Mutating a nanobody against a DUF2255 family protein

The starting design is a 125-residue nanobody that sits across strands and loops of its target, a DUF2255 family protein from Actinomycetes, and reaches onto a neighbouring helix. All structures and binding outcomes here are computed predictions, not laboratory measurements.

Target sequence: MSGWTEEQLDGIGGTGEIRITSRGDDGELRRSRIIWVVREGDELYVRSVNGSGAAWYRGTRDHLAGHVSADGVEADVAFEDADDSLDDRIDAAYRAKYGAGSAAVDQITSPDARATTMRLVPDPA

Starting nanobody: QVQLVESGGGLVQPGGSLRLSCAASGFIFILSYMNWVRQPPGKGLEWVSDIYSFGRFITYADSVEGRFTIIRDNDKKMVYLQMTSLKTEDTAVYYCARGDMESDVTPGSGDFDYEGQGTQVTVSS

Co-folded model of the target and the binder:
């Protein structure tokens, strides 16, 4: 069950790109990156277009906690690895949002990118 | 083959305007953030501005903020730099530069993963 408000789903999930970061050992936010995001149902998902070697993705692995923002809407989040049974639905969300048949969408729906799929879980207030 | 081709430079009086263009080819354009950097006479490279895939995230060097506008056109694979209120200290060769969207690139370092050949801007009375 998603804890996202509709404002957060529209703001964070509706924009083409978001700012994302992970927390380090001291609880401080690391340097942010700009990445893509998709909404599927009432959930938000992210992938690394460059696969599991990307620095921001590797940074999530320590604490699975971070922060996202777009268009003045922001949230602290947990990162949860998505079940690979969702891959086809999340692929379809990327194709619908960013254009089926594009080389960029081919890359973010590749096996290497699929392996990095994470659900964004908003922290309770 | 990655290519970045700058144009639109020229001689202009202080207070004048120019619009620089950068034509990109040979890579998946929307998976890169794009930069303008410049090299003033007798000096090293100076970062000017960057813009991410959908134009939601844009940053300017303090020296040009309020005077320069970076624009990208993903359909045409073009980056522009609209320069206004030009000053003699804006005289430089201006380069278009590509950065990997998920890579941690320090602005102004000159360590972009590709740079164009440049276009000369000369501001003098």

Numbering runs sequentially along each chain, without an antibody scheme. Binder I28, I30 and L31 cover a patch formed by target W36, V49, A103, A104 and Q107. The binder loop from Y52 to F57 gathers around target E17 and I34. Binder E102 hydrogen-bonds with target S48, N50 and W56, while binder D104 pairs with target R31. Each candidate is built on the best design so far, called the reference.

1. How does the R56K/F57A/E102D candidate bind compared with the starting design? It is predicted to bind far more weakly, so the start remains the reference. Originally, binder R56 forms a salt bridge with target D71, and binder F57 lies against target E17, I18, R19 and I34. The candidate cannot be placed reliably. Alanine removes the ring, and aspartate may be too short for the glutamate's hydrogen bonds, but the three effects cannot be separated.

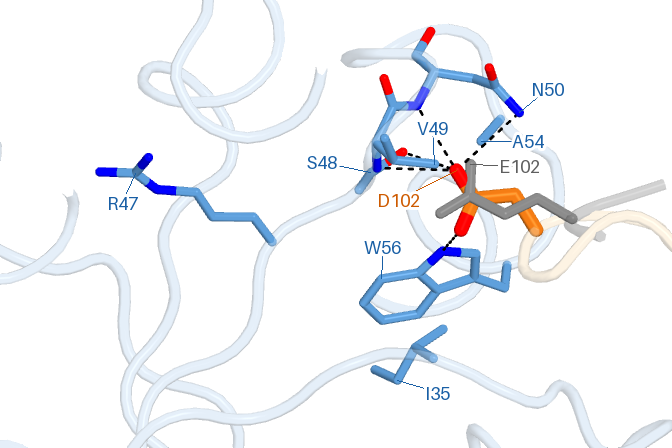
Binder E102D is shown near target S48, N50 and W56, with the old side chain gray, the new one orange and target residues blue. Dashes in these pictures mark polar contacts in a single prediction; some don't hold up in repeat predictions, and the text doesn't count them.

2. What does S53V/T106D do to affinity? Predicted affinity decreases, and the pair is dropped. Binder V53 keeps serine's backbone hydrogen bond to target E17 and adds packing there, while binder position 106 only grazes target R31 before and after. Binder L31, however, loses contact with target W36, so the branched valine may be disturbing the fit nearby.

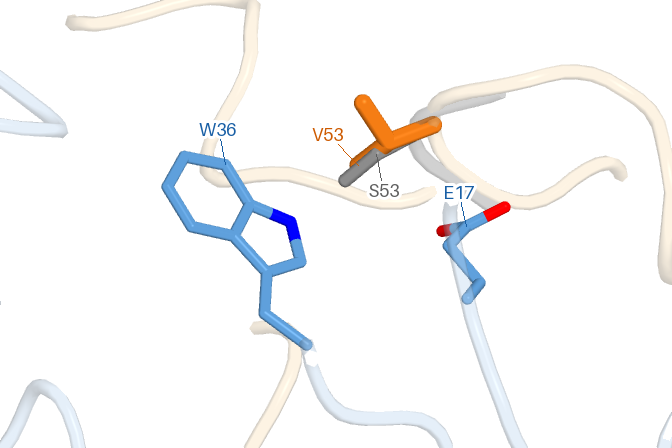
Binder S53V is shown with target E17 and W36.

3. Is D104E a stronger binder, a weaker binder, or no change? The prediction is essentially no change, so the reference keeps D104. Both acids form a salt bridge with target R31, although glutamate gives up contact with target R33. Charge may matter more than length here.

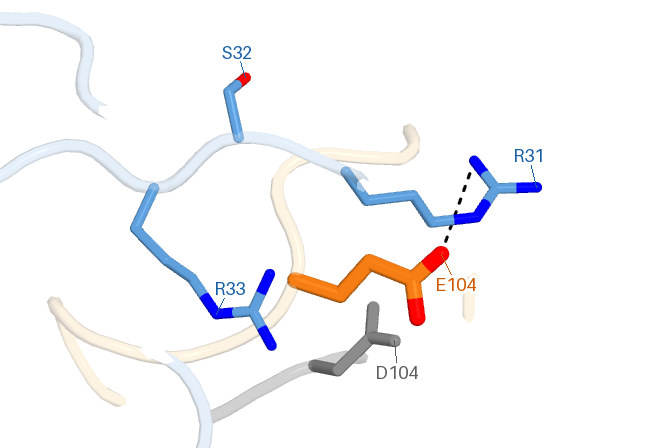
Binder D104E is shown with target R31, S32 and R33.

4. Should F54V bind better or worse than the reference? It is predicted to bind better, and becomes the new reference. Valine retains the contacts with target G16 and E17, including a backbone hydrogen bond, but loses the ring's contacts with target W36 and Y98. Binder S53 gains a hydrogen bond to target W36, suggesting that a smaller neighbour lets the loop settle more favorably.

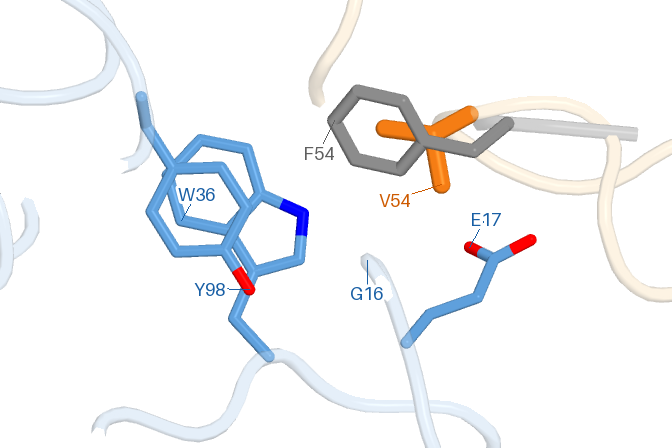
Binder F54V is shown with target G16, E17, W36 and Y98.

5. What would you anticipate from R56K/F112Y? An improvement is predicted, and both mutations carry forward. Like arginine, binder K56 lies against target E17, bonds to it through the backbone and pairs with target D71, though a hydrogen bond to target T15 disappears. Binder position 112 makes no lasting contact with either ring. These contacts do not explain the gain.

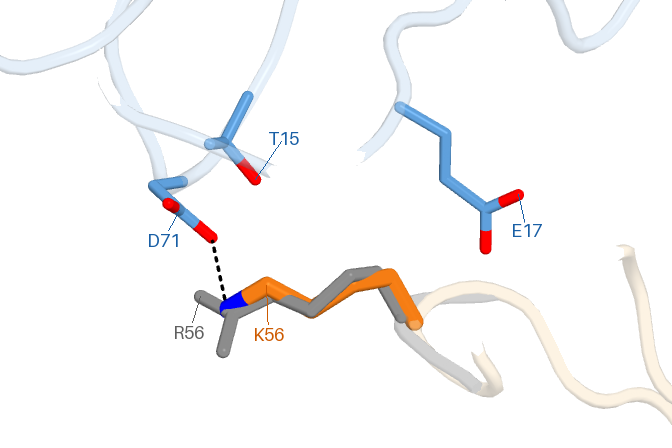
Binder R56K is shown with target T15, E17 and D71.

6. Does I28F/F57L/D100G give better affinity than the reference? No, predicted affinity is much poorer, and the reference stands. There, binder I28 touches target A103 and A104, binder F57 spans target E17 to R19 and I34, and binder D100 hydrogen-bonds to target N50. No dependable arrangement emerges for the candidate. Crowding at the helix, loss of the flat ring or loss of the hydrogen bond could each contribute.

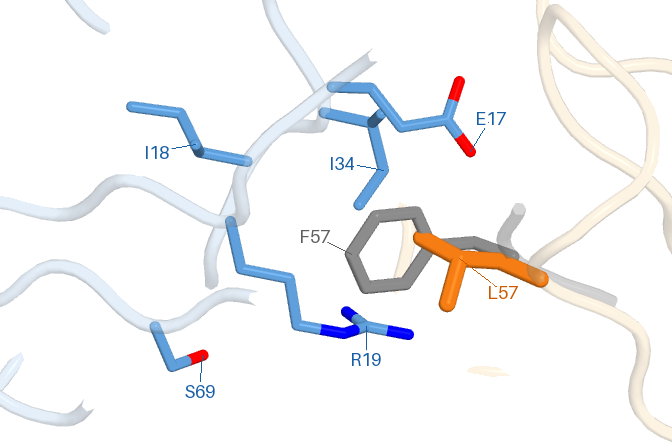
Binder F57L is shown with target E17, I18, R19 and I34.

7. How does E102I/T106E bind compared with the reference? Far more weakly, according to the prediction, and it is set aside. In the reference, binder E102 hydrogen-bonds to target S48, N50, W56 and the V49 backbone, and binder T106 to target R31. The new contacts are uncertain, but isoleucine's side chain cannot make hydrogen bonds, a plausible handicap in so polar a site.

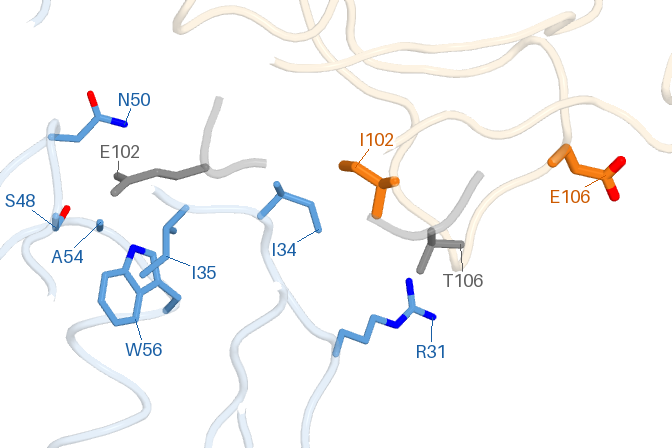
Binder E102I/T106E is laid onto the reference's pose, near target R31, S48, N50 and W56.

8. What effect does S53V/F57M have on affinity? Modelled affinity falls sharply, so neither mutation is kept. Binder V53 has a backbone hydrogen bond to target E17 but lacks serine's bond to target W36. Binder M57 reaches only target I34, where the ring also covered E17, I18 and R19. Binder I30 gains contact with target A104, but binder L31 leaves target Q107, and binder G55 and K56 lose their backbone bonds to target E17. The loop appears to loosen.

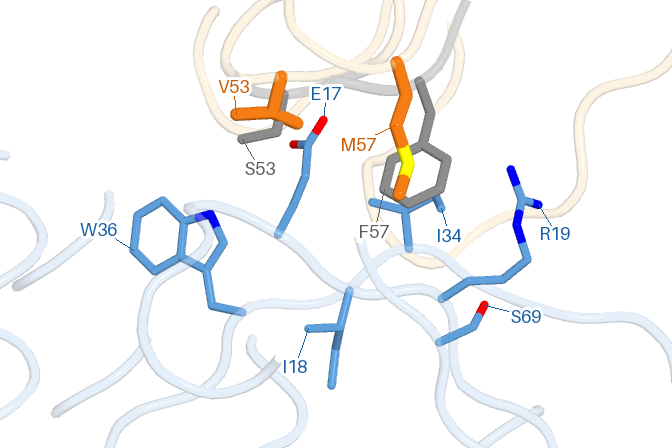
Binder S53V/F57M is shown with target E17, I18, R19, I34 and W36.

9. Where does Y52N/V54S belong: stronger, weaker, or unchanged? It is predicted to be a much weaker binder, and is dropped. In the reference, binder Y52 rests on target I34, and binder V54 on target G16 and E17. Small polar replacements probably supply too little packing surface, although the candidate's position is too uncertain to tell.

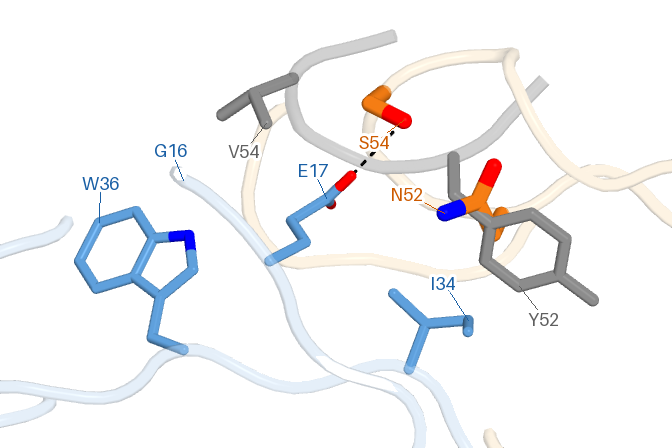
Binder Y52N/V54S is shown with target G16, E17, I34 and W36.

10. Should V54F/T106P bind better or worse than the reference? It is expected to bind far worse, and the reference stays. The restored ring again reaches target W36 and Y98, while proline replaces a hydrogen bond to target R31 with simple packing. Binder S103 and D104 gain polar contacts with target R33, but binder S53 loses its bond to target W36, and binder G55 and K56 lose theirs to target E17. This fits the earlier preference for valine, though proline may share the blame.

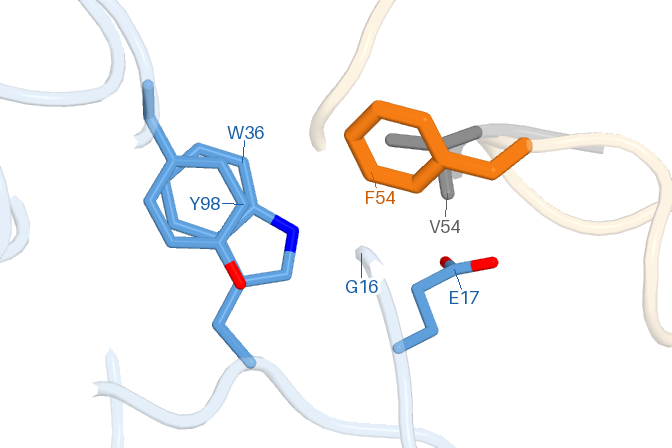
Binder V54F is shown with target G16, E17, W36 and Y98.

11. What would you expect from T106D alone? A decline in binding is predicted, so threonine stays. Aspartate exchanges the hydrogen bond to target R31 for packing and a salt bridge, and binder D104 gains a salt bridge with target R33. Yet the backbones of binder V105 and target S32 lose their hydrogen bond. That pairing may be worth more than the added charge attraction.

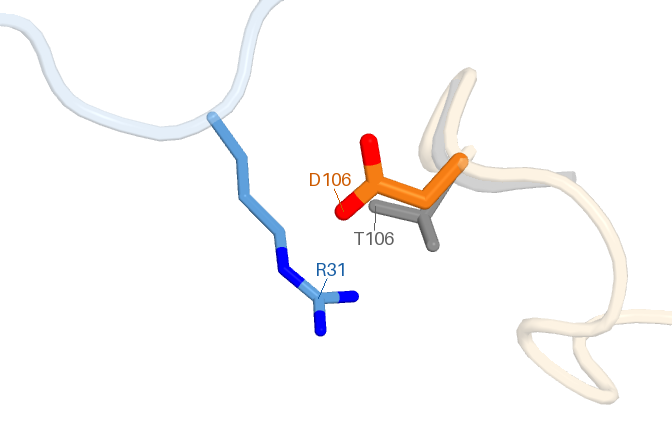
Binder T106D is shown with target R31.

12. Does S53Y/E102S give better affinity than the reference? No, computed affinity is far poorer, and both mutations are discarded. The candidate has no trustworthy placement. Tyrosine may be too bulky where binder S53 bonds to target W36, and serine is probably too short to link target S48, N50 and W56 as binder E102 does.

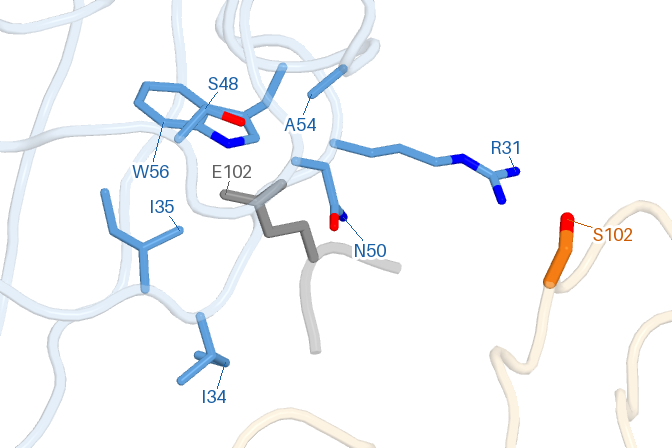
Binder E102S is laid onto the reference's pose, near target S48, N50 and W56.

13. How does Y33R/D104E/G110M bind compared with the reference? It is predicted to bind more tightly, and all three mutations enter the reference. Binder E104 still touches target R31, but now also lies against target R33 and moves its salt bridge there. Binder positions 33 and 110 have no persistent target contact before or after. Since D104E alone was neutral earlier, the gain may be indirect or depend on the combination.

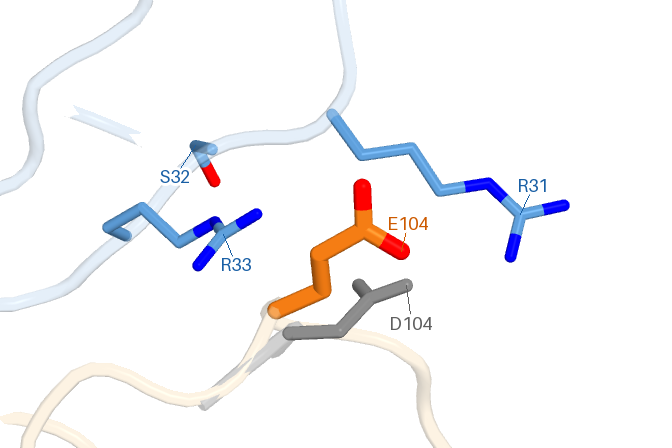
Binder D104E is shown with target R31, S32 and R33.

14. How does L31Y/E104D affect affinity? Predicted affinity drops steeply, and the reference is unchanged. Binder L31 nestles among target W36, V49, A104 and Q107, and binder E104 pairs with target R33, but their replacements cannot be located with confidence. Earlier designs accommodate D104, so the larger, more polar tyrosine is the likelier cause, though it is not tested alone.

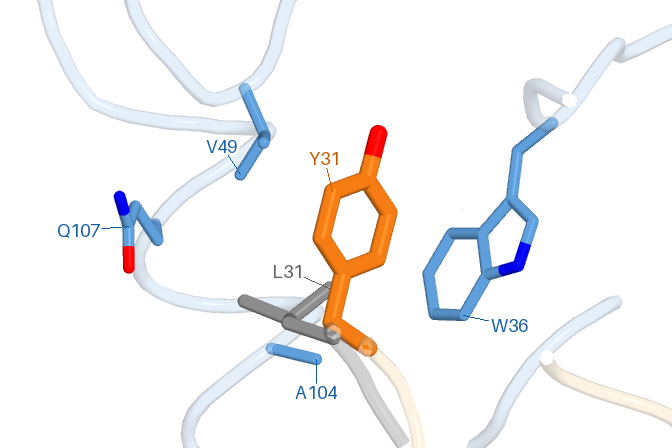
Binder L31Y is shown with target W36, V49, A104 and Q107.

15. Is Y52I/G55F/F57V stronger, weaker, or no different? It is a far weaker binder in the prediction, and is not kept. In the reference, binder Y52 and F57 both rest on target I34, and binder G55 makes a backbone hydrogen bond to target E17. The candidate's contacts are unresolved. Removing both rings could strip away packing, and replacing glycine could strain the loop.

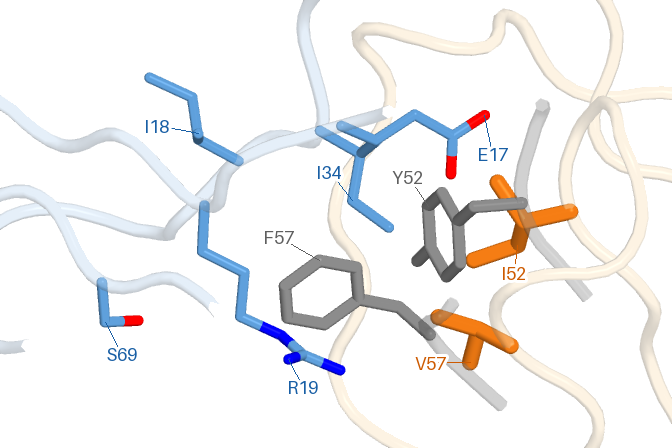
Binder Y52I/F57V is shown with target E17, I18, R19 and I34.

The best design overall is candidate 13, which carries Y33R/F54V/R56K/D104E/G110M/F112Y. It is predicted to bind far better than the start, with a confidently modelled interface.

Final nanobody: QVQLVESGGGLVQPGGSLRLSCAASGFIFILSRMNWVRQPPGKGLEWVSDIYSVGKFITYADSVEGRFTIIRDNDKKMVYLQMTSLKTEDTAVYYCARGDMESEVTPGSMDYDYEGQGTQVTVSS

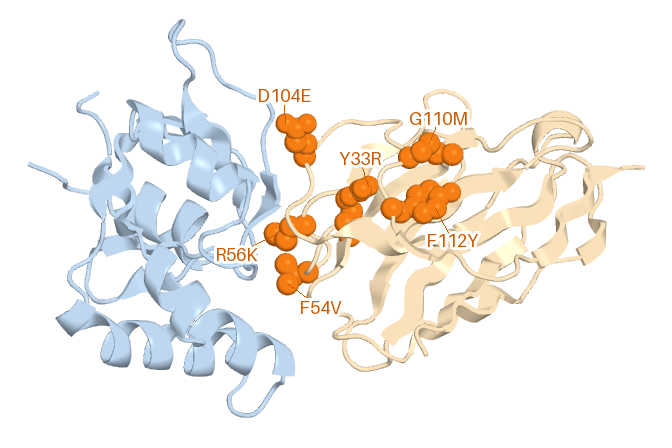
The final complex is shown with the target pale blue, the binder pale orange and side chains that differ from the start as orange spheres.

What does this target want from a binder? The predictions favor a loop at binder positions 53 to 57 that makes backbone hydrogen bonds with target E17. Within it, they favor a small hydroxyl at 53 for target W36, valine over phenylalanine at 54, glycine at 55 and a positive charge at 56 for target D71. Aromatic rings at binder 52 and 57 cover target I34, and leucine at binder 31 suits the patch around target W36. Glutamate at binder 102 serves the polar site of target S48, N50 and W56, while an acid at binder 104 meets target R31 or R33. Threonine is favored over aspartate at binder 106.

The predictions argue against added bulk or charge that costs backbone hydrogen bonds. They also discourage replacing binder F57 or E102, since every candidate that does so fares far worse. Most of these preferences are inferred from combined mutations, and only positions 54, 104 and 106 are tested alone.